# Designing a minibinder for sulfopyruvate decarboxylase

The target is the alpha subunit of sulfopyruvate decarboxylase.

Target sequence: MSISSKIVDDFIAEGVEFITTVPCKQLAGVIDEVEARPEIHHVPSNKEDEGMGLCAGAFMGGKKPAIIMQNTAIGVTINTLATLTQYYRMPLPMLISYRGELREPVACQVEMAVHTKALLNQMLIPTFHFHKESDAAELPEILKYTFMCNKPVAILTDASFWGGYGDQ

Starting minibinder: GSLRQNFLTSARMAEYLGLFPQFKKNIAERQLEKLEDEEFKKEVIEMMAKAEDVDEVVEVMVTVQENLN

Predicted structure:
Amino acid sequence: MSISSKIVDDFIAEGVEFITTVPCKQLAGVIDEVEARPEIHHVPSNKEDEGMGLCAGAFMGGKKPAIIMQNTAIGVTINTLATLTQYYRMPLPMLISYRGELREPVACQVEMAVHTKALLNQMLIPTFHFHKESDAAELPEILKYTFMCNKPVAILTDASFWGGYGDQ
Amino acid sequence: GSLRQNFLTSARMAEYLGLFPQFKKNIAERQLEKLEDEEFKKEVIEMMAKAEDVDEVVEVMVTVQENLN
């Protein structure tokens, strides 16, 4: 079983029925798994803040949501997270491709790693960081926490977790 | 996006999914949880009862959020 398949299995087991995704190379495997699963209504997004709005709509419509996105877009989601997701106390697991850590080959991405965690912390968003595949054993409990507490929750997945940067 | 645009995106997604009645019900419940003024709660209940489509529900959401506190 691939790590991508395991992640999507965990979403399904916790009742997630709606997933929006913003594509990137590191997330291609998990996005392909989402596309393959008839249990999930998948809506690709061009922008992460639009994706946040779609998830809020699905949730208030009665479907548990998730978003799959990059850390580089966290800044454009702040307004929607604050005024919609957090304001109305909506659960949202956010699976985030996290760049800019150790062994990052693109120098400008190193600064984004610092900004991402600082912004999530400032917004009081509970944040969990997966560095290796075995860390994903915690995903079911993080999802239960998210849907129990009715708040957005960040799950950072770095290059080490995905097995490197691949064809960069 | 703007406050109104974010609410439109959400309500339109619920409508596209065929889930707008549930969206309206759940939003109204969350609005009443946030409100403390009993007179304004009554106004919100009345406004939501009259709201029939996405645009009308979104205008209630904007009204509530701009007048909260």

All the structures and effects described here come from computational prediction and scoring of the binding interface, not from measurement.

## The first helix

The first mutant carries Leu3→Phe, near the start of the binder's first helix, and is superior to the starting design by the score. Leucine and phenylalanine both only graze the target's Thr83, so the direct contact explains little. Elsewhere, the binder's Gln31 begins to pack against the target's Tyr88, which suggests that the larger ring may act indirectly. This mutant becomes the template, the design on which further edits are made.

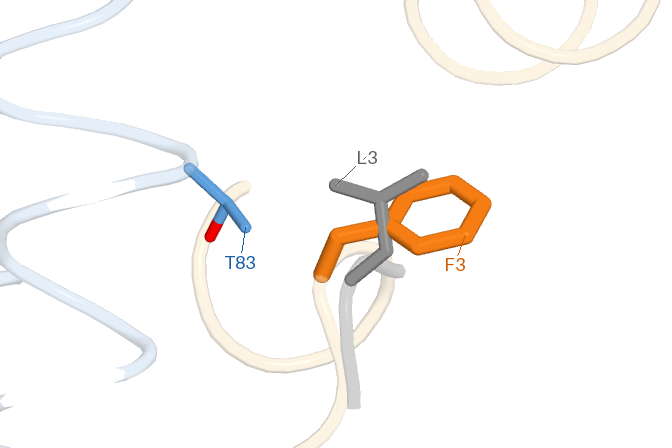
Leu3→Phe beside the target's Thr83, with the old side chain in gray, the new one in orange and target residues in blue. Here and below, any dashes link polar atoms that lie close in one sampled model; the discussion ignores those that don't recur across predictions.

With Leu17→Met, farther along the same helix, predicted binding is essentially unchanged. Leucine rests against the target's Phe18, His41 and Ala58, and methionine reaches the same residues. This largely nonpolar patch seems to accept either greasy side chain. A new contact between the binder's Met61 and the target's Tyr88 brings no clear advantage, and the template keeps Leu17.

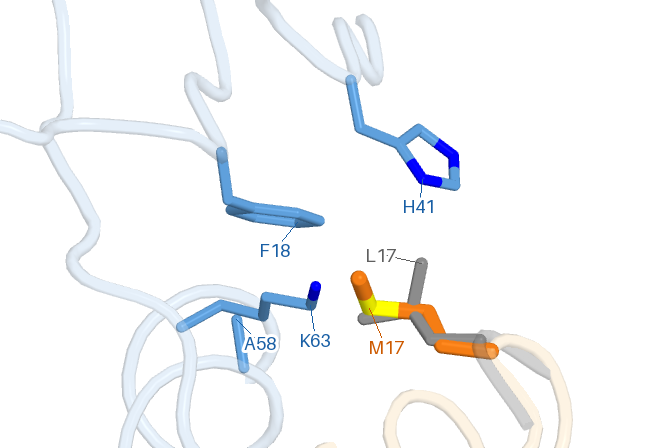
Leu17→Met with the target's Phe18, His41, Ala58 and Lys63.

## The second helix and the target's Met60

Phe23→Leu is predicted to destabilize the complex severely. In the template, the ring lies against the target's Gly57 and Met60, while the residue's backbone hydrogen-bonds to that of Met60. Glycine has no side chain, so it leaves an open stretch of helix that a broad, flat ring can cover. Leucine is hydrophobic but smaller and not flat, and may cover it poorly. The mutant yields no reliable pose, so its contacts cannot be compared.

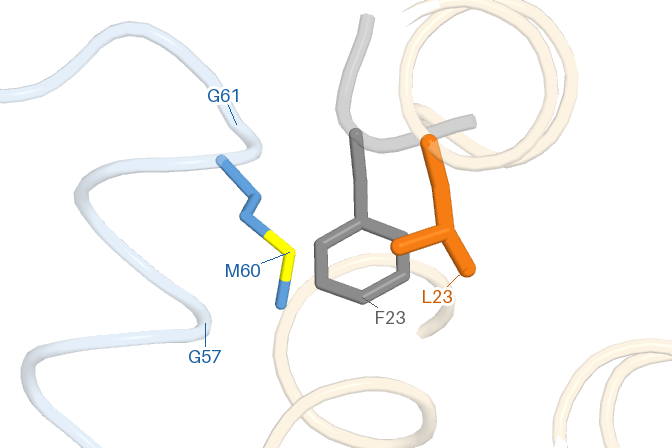
Phe23→Leu with the target's Gly57, Met60 and Gly61.

At the same position, Phe23→Gln is far inferior by the score. Again the binder cannot be placed on the target with confidence. Glutamine offers a flexible chain and a polar amide, probably a poor substitute for an aromatic surface against the target's Gly57 and Met60. Phe23 stays.

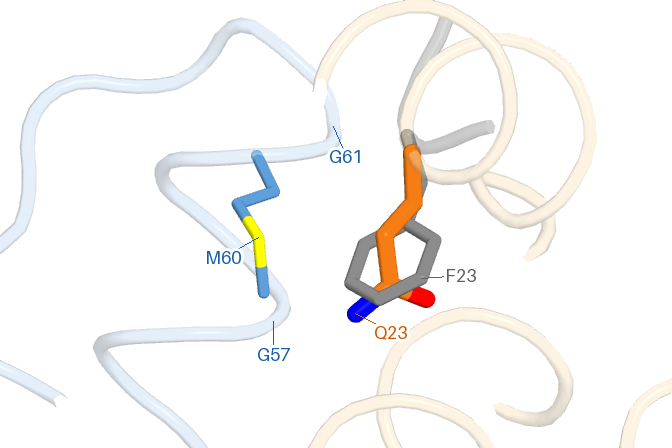
Phe23→Gln with the target's Gly57, Met60 and Gly61.

One helical turn on, Asn26→Ile sharply reduces predicted binding. Asparagine both packs on the target's Met60 and hydrogen-bonds to its backbone. Isoleucine keeps the packing, but its hydrocarbon side chain cannot make that bond, a likely cause of the loss. Other contacts shift too: the binder's Arg30 leaves Met60 for the target's Phe59 and Arg89, and the binder's Phe3 replaces Phe7 against the target's Tyr88. The edit is dropped.

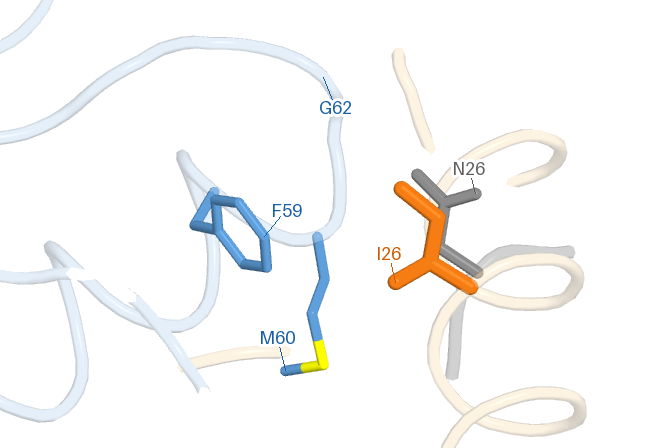
Asn26→Ile with the target's Phe59, Met60 and Gly62.

The Arg30→Leu mutant is inferior to the template by the score. Arginine packs against the target's Met60 and Tyr88 and hydrogen-bonds to the backbone of Tyr88 and Arg89, although this puts its positive charge near that of Arg89. Leucine removes the like-charge pairing and preserves the packing, but gives up the hydrogen bonds. The binder also loses Glu33's salt bridge to Arg89 and Gln31's contact with Tyr88. These interactions appear to be worth more than any relief from repulsion, and Arg30 remains.

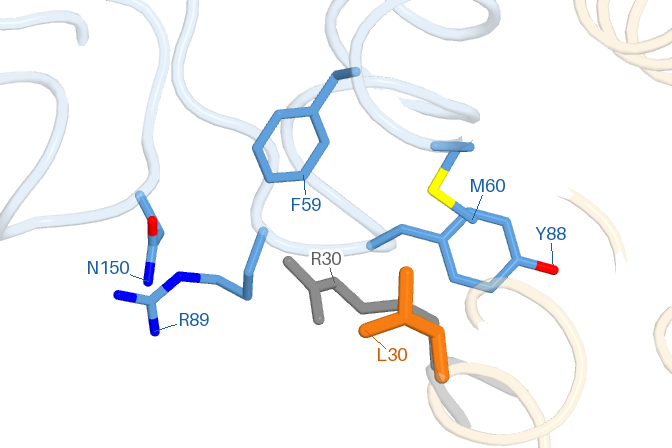
Arg30→Leu with the target's Phe59, Met60, Tyr88, Arg89 and Asn150.

## The Phe18 patch and the binder's N-terminus

Back on the first helix, Leu17→Arg is predicted to be strongly destabilizing. No dependable pose emerges. Leucine's partners on the target, Phe18, His41 and Ala58, include no acidic residue, so arginine would probably have to shed water without a compensating charge. A patch that accepts methionine need not accept every long side chain.

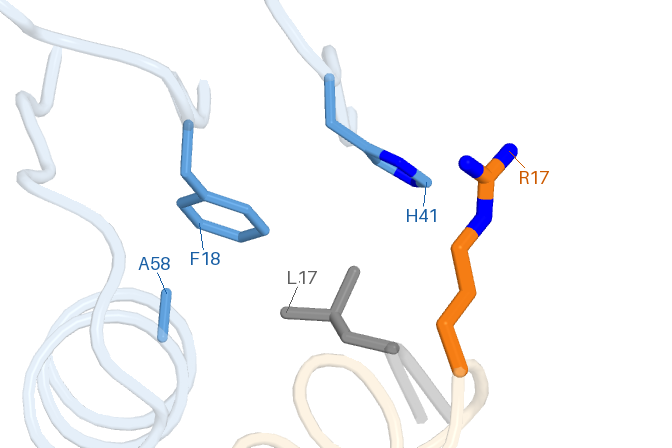
Leu17→Arg, with the mutant laid onto the template's pose, beside the target's Phe18, His41 and Ala58.

Gly1→Ser, at the binder's N-terminus, leaves predicted binding about the same. The glycine backbone hydrogen-bonds to the target's Asp49 and Asn79, whereas serine makes no lasting contact. The binder's neighboring Ser2 picks up a hydrogen bond to Asn79, which may offset the loss. The template retains Gly1.

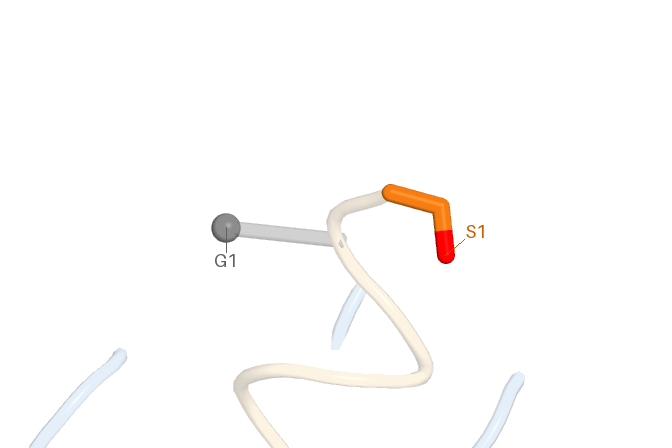
Gly1→Ser, with the old binder laid onto the new pose and no target residue close enough to be drawn.

For Leu17→Ala, predicted binding is reduced. Alanine's methyl group keeps none of leucine's steady contacts with the target's Phe18, His41 and Ala58. The binder's Met13 gains packing on the target's Gly57 and Ala58, apparently not enough to compensate. Together, the variants at position 17 suggest a need for a nonpolar side chain long enough to reach the patch. Leucine stays.

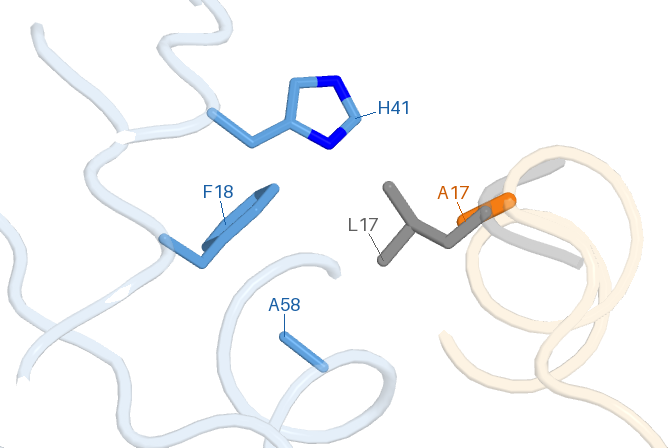
Leu17→Ala with the target's Phe18, His41 and Ala58.

## The second helix, from the target's Tyr88 to Gly57

Gln31→Met, in the binder's second helix, is predicted to stabilize the complex. Both side chains pack on the target's Tyr88, so the difference probably lies in the chemistry of that contact. Methionine has a similar reach to glutamine but replaces the polar amide with a thioether, which sits well against aromatic rings and is easier to bury. The template now carries both Phe3 and Met31.

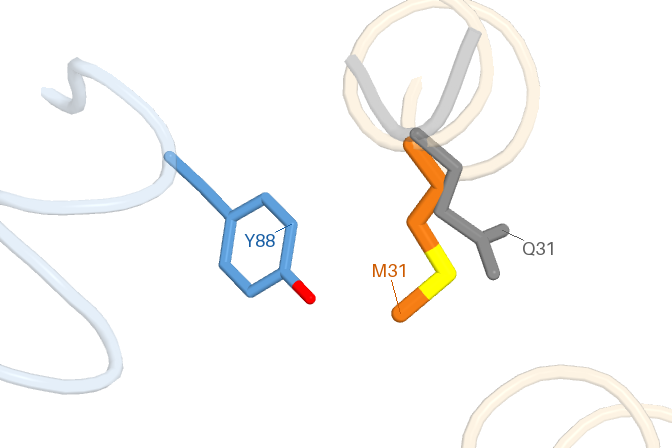
Gln31→Met beside the target's Tyr88.

The Ile27→Leu mutant is far inferior to this template by the score. The two residues are isomers, and both pack against the target's Met60. Elsewhere, the binder's Lys34 loses its packing on the target's Tyr88, while the binder's Asn6 and Arg30 gain contacts with the target's Thr80 and Phe59, respectively. Moving the side chain's branch point may disturb how the helix sits, but the contacts do not account for so large an effect. Ile27 is kept.

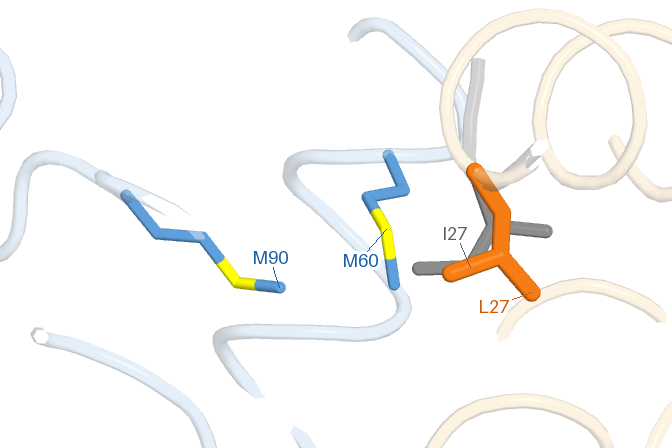
Ile27→Leu with the target's Met60 and Met90.

Reversing a charge with Lys34→Glu greatly reduces predicted binding. Lysine packs along the target's Tyr87 and Tyr88 and donates a hydrogen bond to the Tyr87 backbone. Glutamate keeps the packing and even forms a salt bridge with the target's Arg89, but its carboxylate cannot donate to a backbone carbonyl. The lost bond may matter more than the new ion pair, especially as the binder's Glu33 already pairs with Arg89 in the template. Lys34 stays.

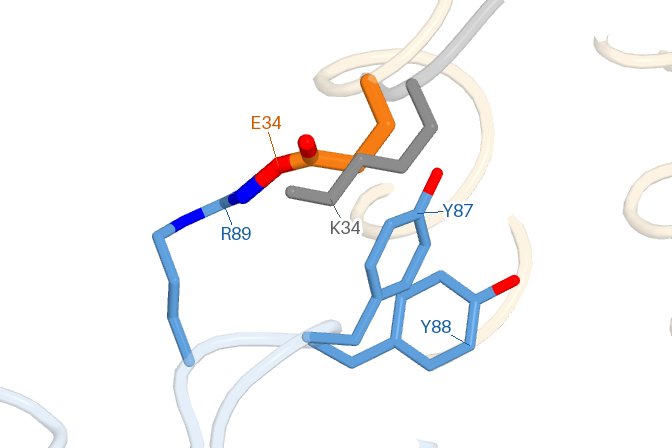
Lys34→Glu with the target's Tyr87, Tyr88 and Arg89.

Phe23→Val is predicted to destabilize the complex heavily. As with leucine and glutamine, there is no trustworthy pose to inspect. Valine is short and branched close to the backbone, and is unlikely to span the target's Gly57 and Met60 as the ring does. All three replacements point to a need for phenylalanine's size and flat shape, beyond hydrophobicity alone.

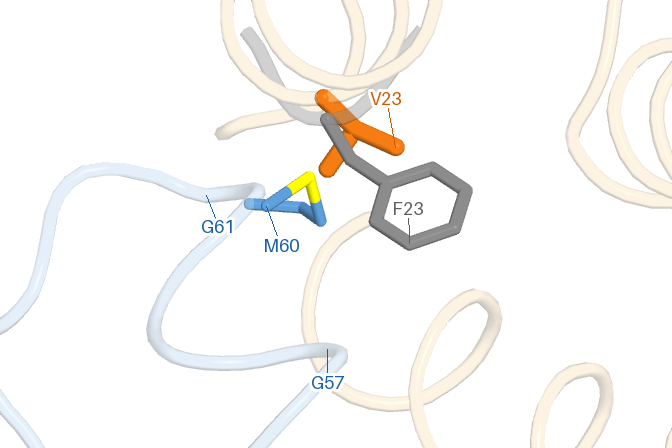
Phe23→Val with the target's Gly57, Met60 and Gly61.

## Around the target's Leu54

In the binder's first helix, Met13→Trp is far inferior by the score. Methionine fits against a hydrophobic cluster formed by the target's Phe18, Val43 and Leu54. Tryptophan keeps only Leu54 and contacts the target's Glu50 instead of the other two. The binder's Thr9 also loses its packing on Leu54, and its Ser10 loses a hydrogen bond to the target's Gly53 backbone. The rigid indole seems too bulky for this spot, and new contacts near the binder's N-terminus do not make up the difference.

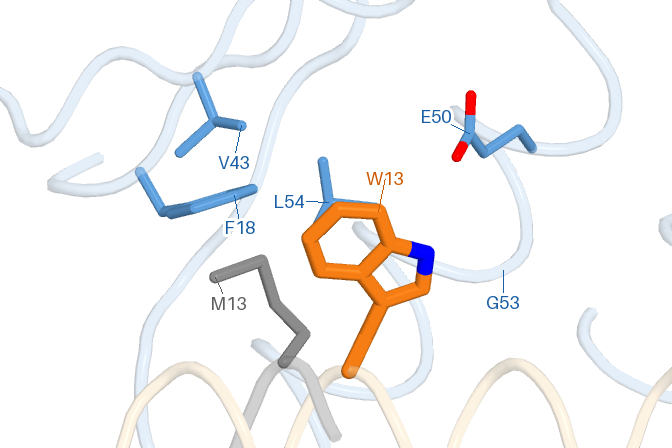
Met13→Trp with the target's Phe18, Val43, Glu50, Gly53 and Leu54.

With Met13→Asp, predicted binding is also greatly reduced. Aspartate packs on the target's Gly53 and Leu54 and is modelled with a hydrogen bond to the Leu54 backbone, but it no longer touches Phe18 or Val43. The binder's Thr9 loses its packing, and the bond from its Ser10 to Gly53 disappears again. Both replacements thus abandon part of the hydrophobic cluster and unsettle the preceding turn of helix, suggesting that methionine's slim, flexible chain fits especially well. The template keeps Met13.

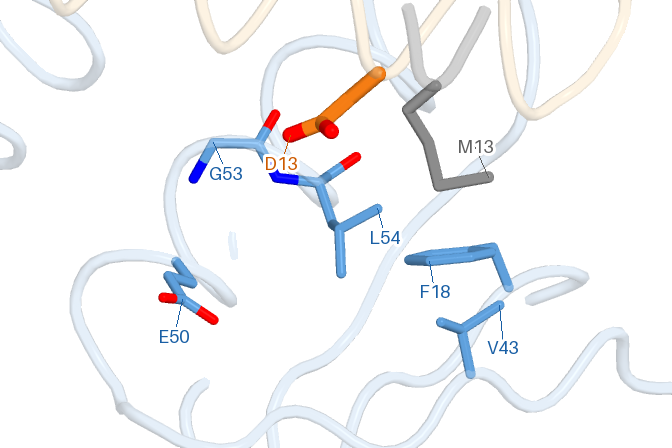
Met13→Asp with the target's Phe18, Val43, Glu50, Gly53 and Leu54.

## The target's Tyr87 and Tyr88

Met31→Ile reduces predicted binding. Isoleucine still packs on the target's Tyr88, and the binder's Ile27 now joins it. However, the binder's Lys34 loses its packing on that ring, and its Leu68 loses contact with the target's Tyr87. Methionine outperforms both polar glutamine and branched isoleucine here, so the site appears to prefer a side chain that is both nonpolar and flexible. Met31 stays.

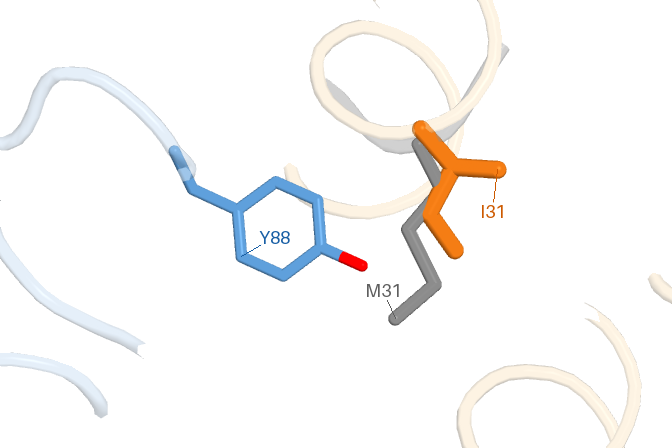
Met31→Ile beside the target's Tyr88.

## What this target wants from a binder

The best design carries Leu3→Phe and Gln31→Met. It is far superior to the starting design by the score, and its interface is predicted with confidence.

Final sequence: GSFRQNFLTSARMAEYLGLFPQFKKNIAERMLEKLEDEEFKKEVIEMMAKAEDVDEVVEVMVTVQENLN

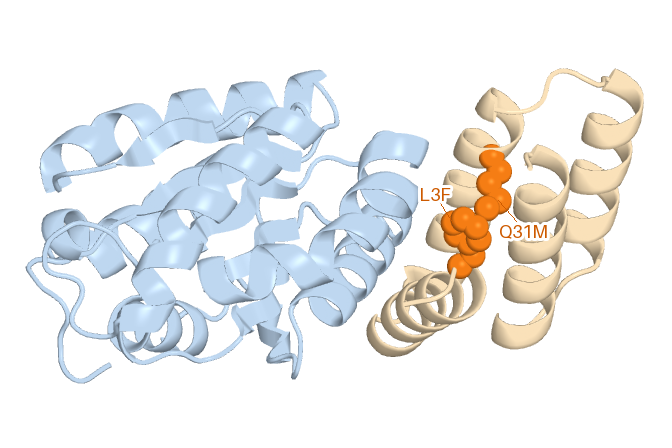
The whole final complex, with the target in pale blue, the binder in pale orange and the side chains that differ from the start as orange spheres.

On the binder's first helix, the predictions favor phenylalanine at position 3, which packs on the target's Thr83 in the final model. They favor methionine at 13 and leucine or methionine at 17 to cover the hydrophobic surface around the target's Phe18. The N-terminal residue can be glycine or serine.

On the second helix, they favor Phe23 over the target's Gly57 and Met60, Ile27 against Met60, and a flexible, nonpolar Met31 against the target's Tyr88. The binder's Asn26, Arg30 and Lys34 add side chains that both pack and hydrogen-bond to the target's backbone, at Met60 and from Tyr87 to Arg89.

The predictions argue against charge at binder positions 13 and 17, a bulky ring at 13, a very short side chain at 17 and loss of the ring at 23. They also disfavor giving up the backbone hydrogen bonds, even for a salt bridge, and treating hydrophobic residues as interchangeable at 27 and 31, where shape appears to matter as well.